# Designing a minibinder for molybdenum cofactor cytidylyltransferase

The target is molybdenum cofactor cytidylyltransferase from the Rhizobium/Agrobacterium group.

Target sequence: MKTIGGLLLAAGRSSRMPEGCHKPLAEFNGVPLVRRSAETMLRSDLRSVTVVTGHRSPEIQMALNGLPVFTTYNKNFAEGMGTSLACGFRHPSLASCDGVLVMLADMPEITEAHIAELLSAFRSGQDALVRGADGEKPGHPVIVPSAICSQMKKLDGDHGGKEALQRREVPVTMINIGKAALKDIDTVQDLLAAGGELCSRGE

Starting binder sequence: MKKYSEELVKLLERLAELLQQFPNFEEEDFYEYVESIDLAELLRAMKILLRQFKEDEEIKETVEKIIEILKKEVEEEEKQ

Predicted complex (target, then binder):
């Protein structure tokens, strides 16, 4: 059975949120979003969960306190998502995996059932990249096969994972999980529409 | 790894050797990670790693030895 490690990206800034607000720390039913996302991954059939931190890393680490997750700090977090992907893929916890499921901390509607669909597709496939989609619109999560993980380690702010995958012509399987694949939290309006709450300090 | 005892360094090197069996393992990434964190975080990471490799006896045994040394060294730092 193919083993799949989890990688949760939580390093970016919350530039469009009010001063003092950081969306991975925004709460859904009293639980910070980053913690909620990590818990969903921990309840899934993943060999490990590794969280990439950056902006406000100590607070992100506190939000994850007590969970059996690895954390790794991306000192270059301000230079783009490619650096956070590279940082995460370098983490030793992922070295033994046949694939890596990449999840973004700002997508609260991704469920265990969605992750299970992607895992099943990856395990039945032939080393294809598997990604969540809304119909034909590609989104998240994404399962990266081990054969291209070394390229993910080399990403920087100038090259996103999308460009690297296109150049190698990696087969892509899209799994229709609906709008959850595309729905992220970027503004206060997004947060409230998804049922989240600002932290009491940063409202 | 100059901040660690000679015994701990040897065990971390043994762990790296065992992890070489995996196709995406790079020794340099491992040492960079280990050097970037403090003793308390290394201890926490080793406890999580133990769960990840419960079915590999050589990795499990090596990590258990690392955990025992780290518990002593973390306690000694806290006495200061």
């Amino acid at each position: 059975m193919k083993t799949i490690g989890g990688l949760l990206l939580a390093a970016g800034r919350s530039s469009r949120m009010p001063e003092g607000c950081h969306k991975p720390l925004a709460e859904f039913n009293g639980v910070p979003l980053v913690r909620r996302s990590a818990e969903t991954m921990l309840r899934s059939d993943l060999r490990s969960v590794t969280v990439v931190t950056g902006h406000r890393s100590p607070e992100i680490q506190m939000a994850l306190n007590g969970l059996p997750v690895f954390t790794t700090y991306n000192k270059n977090f301000a230079e783009g998502m490619g650096t956070s992907l590279a940082c995460g893929f370098r983490h030793p916890s992922l070295a033994s995996c046949d694939g890596v499921l990449v999840m973004l901390a700002d997508m609260p509607e991704i469920t265990e059932a969605h992750i299970a669909e992607l895992l099943s597709a990856f395990r039945s496939g032939q080393d294809a990249l598997v990604r969540g989609a809304d119909g034909e619109k590609p989104g998240h999560p994404v399962i990266v096969p081990s054969a291209i993980c070394s390229q993910m380690k080399k990403l920087d702010g100038d090259h996103g994972g999308k460009e690297a995958l296109q150049r190698r012509e990696v087969p892509v399987t899209m799994i229709n999980i609906g709008k959850a694949a595309l729905k992220d939290i970027d503004t206060v309006q997004d947060l409230l529409a998804a049922g989240g709450e600002l932290c009491s300090r940063g409202e | 790894m100059k901040k660690y005892s000679e015994e701990l360094v040897k065990l971390l090197e043994r762990l790296a050797e065992l992890l070489q069996q995996f196709p995406n393992f790079e020794e340099e990434d491992f040492y960079e990670y280990v050097e970037s964190i403090d003793l308390a975080e290394l201890l926490r990471a080793m406890k999580i790693l133990l769960r990840q490799f419960k079915e590999d006896e050589e990795i499990k045994e090596t990590v258990e030895k690392i955990i025992e040394i780290l518990k002593k060294e973390v306690e000694e730092e806290e006495k200061q």

Every structure and binding effect described here is a computed prediction, and none has been measured.

## The binder's third helix and the loop before its second

If we introduce Q to M at position 52, in the binder's third helix, should we expect the binder to improve? Yes, a large improvement is expected. The original Q52 rests against the target's R47 and hydrogen-bonds to the backbone of the target's S93. M52 gives up that bond but keeps a hydrogen bond from its own backbone to R47, and lies against the target's R47, S48, F70 and S93.

A flexible, nonpolar side chain probably fills this space better than an amide. The gain comes even though the binder's R44 loses a hydrogen bond to the target's L67 backbone and its L49 eases away from F70. This design becomes the running best.

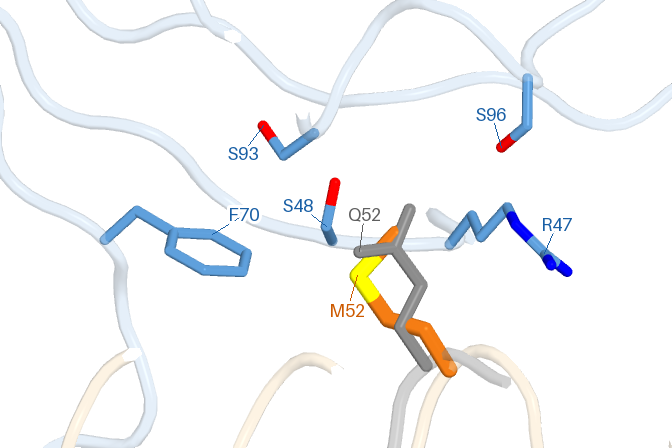
Q to M at position 52 beside the target's R47, S48, F70, S93 and S96, with the old side chain in gray, the new one in orange and target residues in blue. Dashes in these pictures mark polar contacts in a single prediction; the text goes by what most predictions agree on, which may be fewer bonds.

Is there any binding benefit from F to L at position 53, next door in the helix? None, it is a predicted liability. The binder's F53 leans on the target's S96, whereas L53 only grazes S96 and R47. Leucine is also hydrophobic, but seems to lack the ring's reach, so F53 stays.

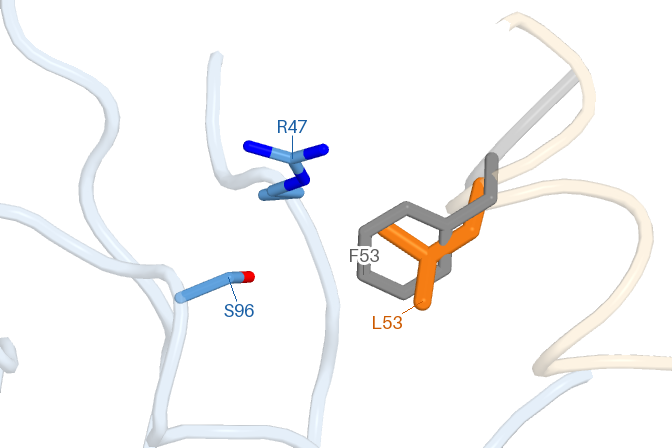
F to L at position 53, with the target's R47 and S96.

Is F to S at position 25, in the loop before the binder's second helix, likely to harm binding? Yes, it is likely to be very harmful. F25 touches the target's A95, which S25 hardly reaches, and the binder's R44 loses its hydrogen bond to the target's V69 backbone. A polar hydroxyl may be a poor match for the methyl group of A95, though these contacts alone do not establish the cause.

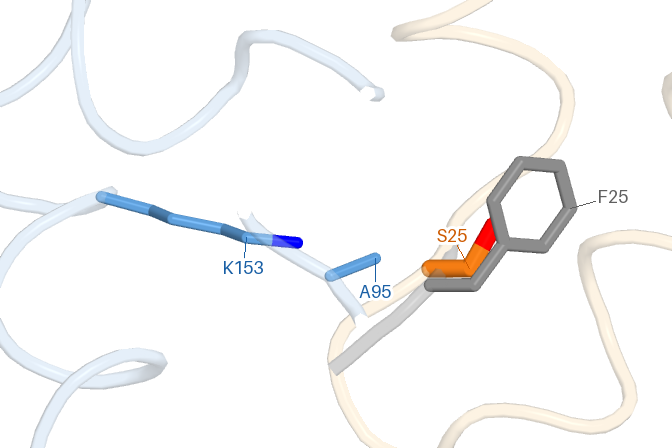
F to S at position 25, with the target's A95 and K153.

Compared with the running best, does the design with I to F at position 48, in the third helix, bind better? No, predicted binding declines sharply. The binder's I48 nestles against the target's P68, V69 and F70. With F48, the binder cannot be placed reliably on the target, so there are no new contacts to read. The rigid ring may be too bulky for a spot that isoleucine fits closely.

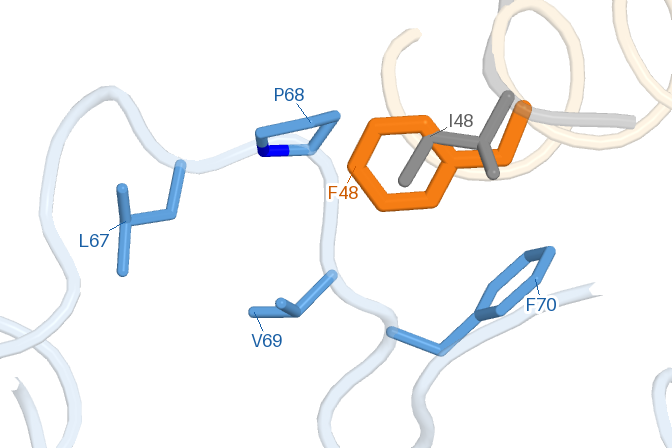
I to F at position 48, with the variant laid onto the earlier design's pose beside the target's L67, P68, V69 and F70.

If we introduce N to D at position 24, back in the loop, should we expect an improvement? No, expect a decline. The binder's N24 touches the target's A95, hydrogen-bonds to the backbone of S146, and uses its own backbone to bond with K153. D24 keeps only the A95 contact. Asparagine can donate a hydrogen bond to a backbone carbonyl and aspartate cannot, which plausibly loosens the loop's hold. The running best still carries M52 as its only mutation.

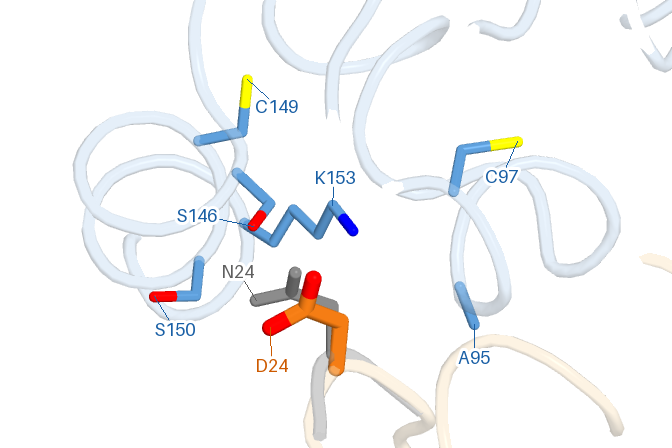
N to D at position 24, with the target's A95, C97, S146, C149, S150 and K153.

## The binder's second and third helices

Does L to F at position 49, in the third helix, bring any binding benefit? Yes, a benefit is predicted. In the running best, the binder's L49 only brushes the target's F70, while F49 settles against F70, P92 and S93. The larger ring appears to span a gap between a target strand and helix, and aromatic rings pair well with both phenylalanine and proline. That seems to outweigh the loss of the hydrogen bond from the binder's R44 to the target's V69 backbone. F49 joins M52 in the running best.

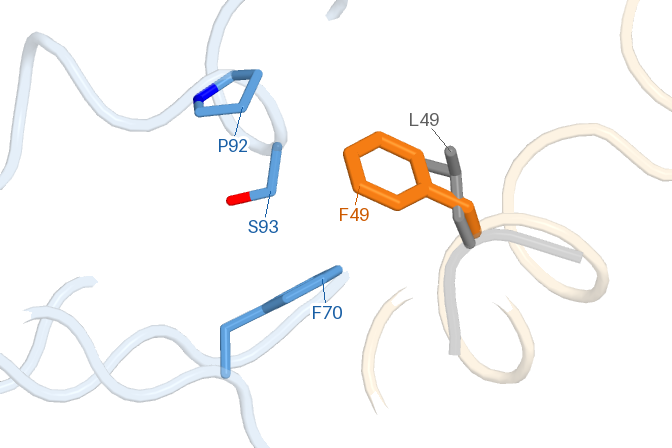
L to F at position 49, with the target's F70, P92 and S93.

Is D to E at position 29, in the second helix, likely to be harmful? No, it is likely neutral. The binder's D29 lies against the target's R90 and forms a salt bridge with K153. E29 does both and adds some packing against K153. Either acid seems to satisfy this positively charged patch, and D29 is kept.

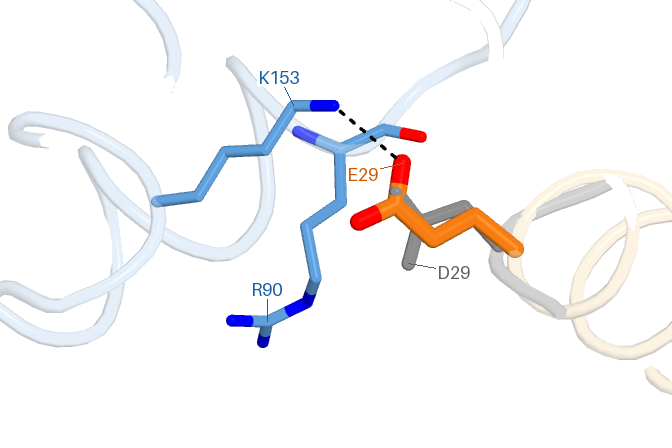
D to E at position 29, with the target's R90 and K153.

Does A to E at position 45, in the third helix, improve on the running best? No, predicted binding is on a par. Like A45, E45 touches the target's F70, and it adds a hydrogen bond to the T71 backbone. The binder's R44 also regains its bond to the target's V69, while its N24 loses touch with the target's A95. The new bonds may only repay the cost of drawing charged groups out of water. A45 remains.

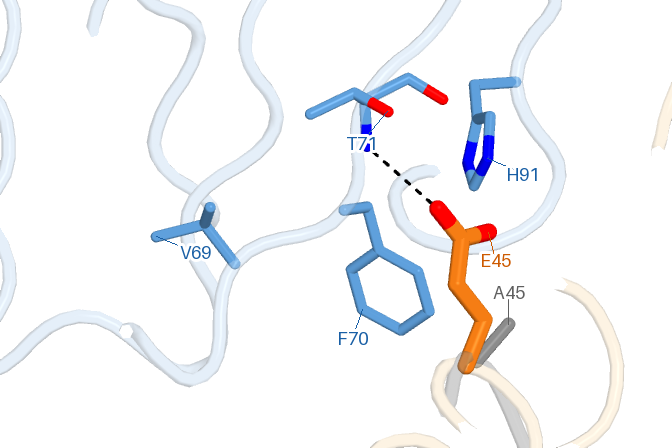
A to E at position 45, with the target's V69, F70, T71 and H91.

Should we expect F to E at position 30, in the second helix, to improve the binder? No, expect weaker binding. Both F30 and E30 touch the target's P92, so the difference probably lies in the quality of that contact. Proline's nonpolar ring suits an aromatic face and offers nothing to a carboxylate.

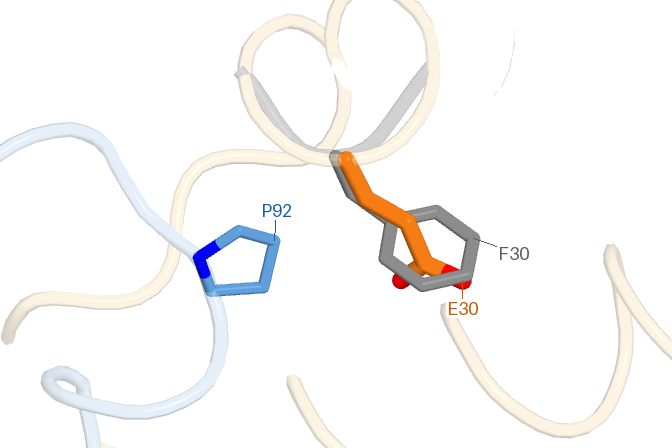
F to E at position 30, with the target's P92.

Is there any benefit from E to L at position 41, in the third helix? None, the model treats it as a liability. The binder's E41 and L41 both just skim the target's Q61 and T71, so the contacts do not explain the decline. Leucine may simply be less suited to this polar fringe.

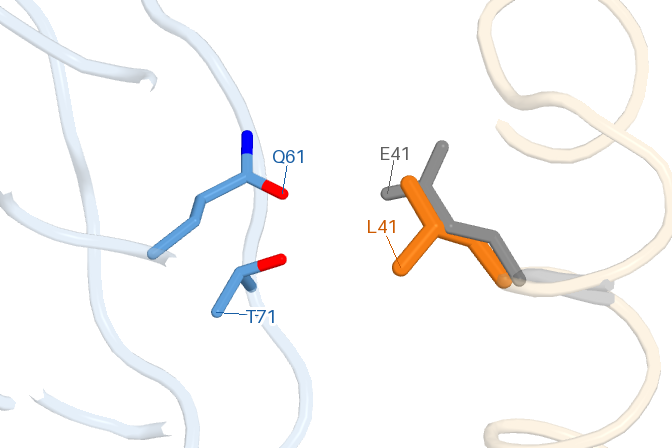
E to L at position 41, with the target's Q61 and T71.

Is D to P at position 29 likely to harm binding? Yes, severe harm is likely. D29 engages the target's R90 and K153, but the P29 design yields no trustworthy bound structure. Proline removes the negative charge that aspartate and glutamate share, and it can also distort a helix. Either effect could be responsible.

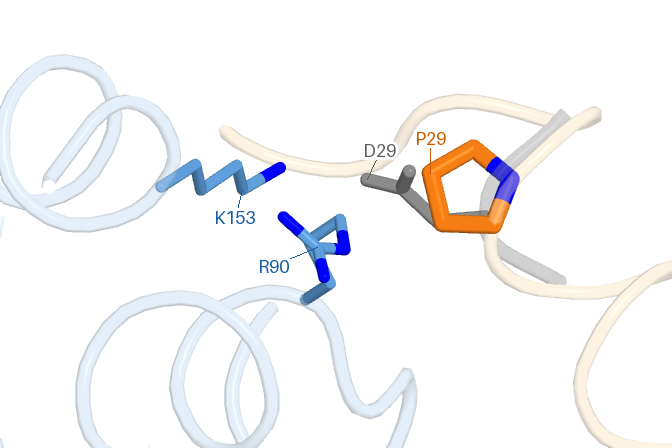
D to P at position 29, with the variant laid onto the earlier design's pose beside the target's R90 and K153.

## The binder's fourth helix, third helix and loop

Compared with the running best, does T to V at position 62, in the fourth helix, improve binding? No, predicted binding is about level. Neither T62 nor V62 makes lasting contact with the target, so this swap between similar shapes probably goes unnoticed at the interface. T62 stays.

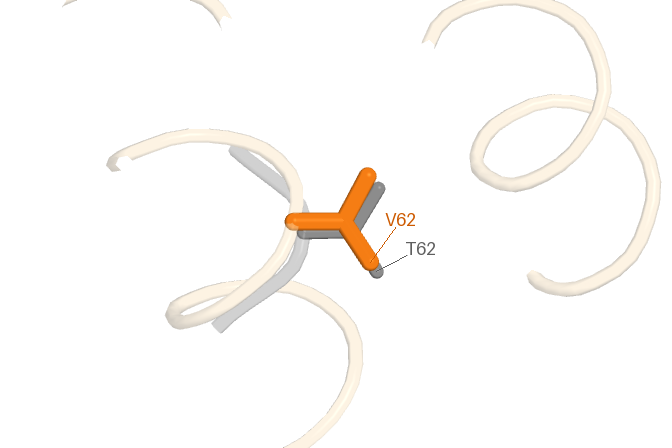
T to V at position 62, with no target residue near enough to draw.

If we introduce I to W at position 48, should we expect an improvement? No, expect a steep decline. W48 still touches the target's P68 and F70 but loses the contact that I48 makes with V69. Together with the phenylalanine result, this suggests that large rings cannot sit as snugly here as a compact, branched side chain.

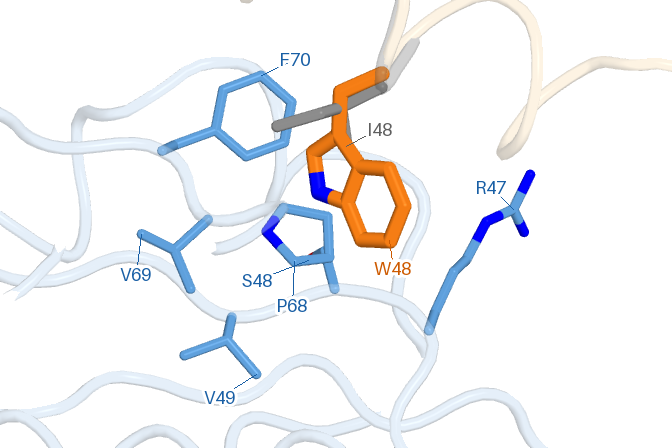
I to W at position 48, with the target's R47, S48, V49, P68, V69 and F70.

Does F to A at position 25 offer any binding benefit? No benefit is predicted, and no harm. A25 has only a faint contact with the target's A95, where F25 sits firmly, and the binder's N24 also slips off A95. The ring therefore seems dispensable, and losing it is unlikely to explain the earlier serine result by itself. Serine's polarity or its effect on loop shape may matter more, although that design also lacked F49. The running best keeps F25.

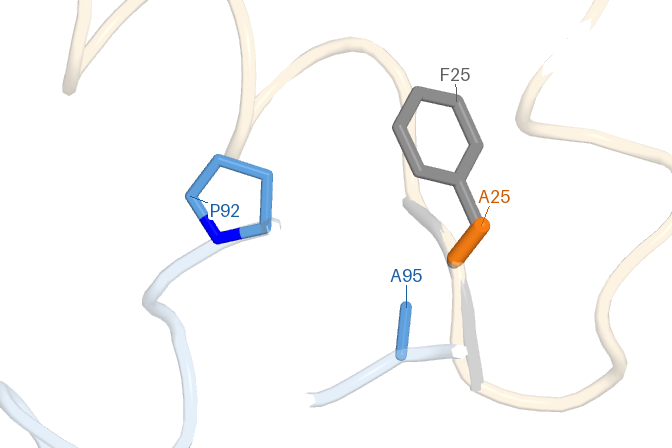
F to A at position 25, with the target's P92 and A95.

Is M to W at position 52 likely to be harmful? Yes, it is likely to do great harm. W52 still touches the target's R47, S48 and F70 and reaches its L42, but loses methionine's contact with S93 and the backbone hydrogen bond to R47. The binder's F49 comes away from the target's P92 and S93, and its A45 from F70.

New hydrogen bonds from the binder's N24 and R44 do not make up for this. The bulky ring probably shifts the third helix out of its close fit, so M52 stays.

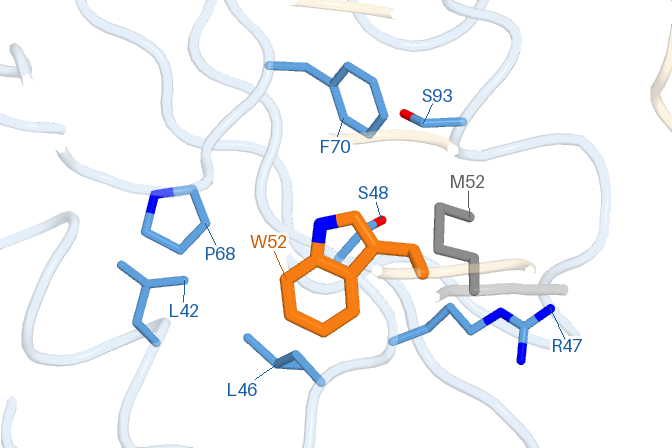
M to W at position 52, with the target's L42, L46, R47, S48, P68, F70 and S93.

## What this target wants from a binder

The best design overall carries Q to M at position 52 and L to F at position 49. It is predicted to bind far better than the starting design, with a confidently modelled interface.

Final binder sequence: MKKYSEELVKLLERLAELLQQFPNFEEEDFYEYVESIDLAELLRAMKIFLRMFKEDEEIKETVEKIIEILKKEVEEEEKQ

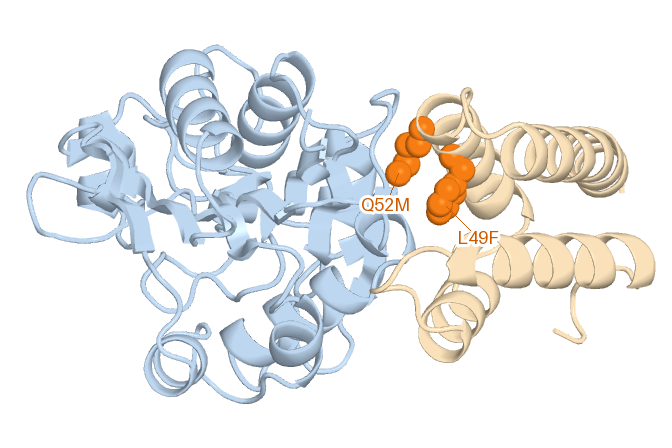
The whole final complex, with the target in pale blue, the binder in pale orange and the side chains that differ from the start as orange spheres.

The predictions favor nonpolar side chains of well-matched size along the binder's third helix. They favor compact isoleucine at 48 against the target's P68, V69 and F70, phenylalanine at 49 bridging F70 and P92, flexible methionine at 52 between R47, F70 and S93, and phenylalanine at 53 over S96.

Elsewhere on the binder, they favor an aromatic ring at 30 against the target's P92, a hydrogen-bond donor at 24 for the S146 backbone, and either acid at 29 near R90 and K153. The binder's E26 also pairs with the target's K153, and its Y33 meets H91 and P92, though neither was varied. Position 25 accepts phenylalanine or alanine, while the swaps at 45 and 62 make little predicted difference.

The predictions weigh most heavily against large rings at 48, tryptophan at 52, proline at 29 and serine at 25. They also disfavor acids at 24 and 30, and leucine at 41 and 53.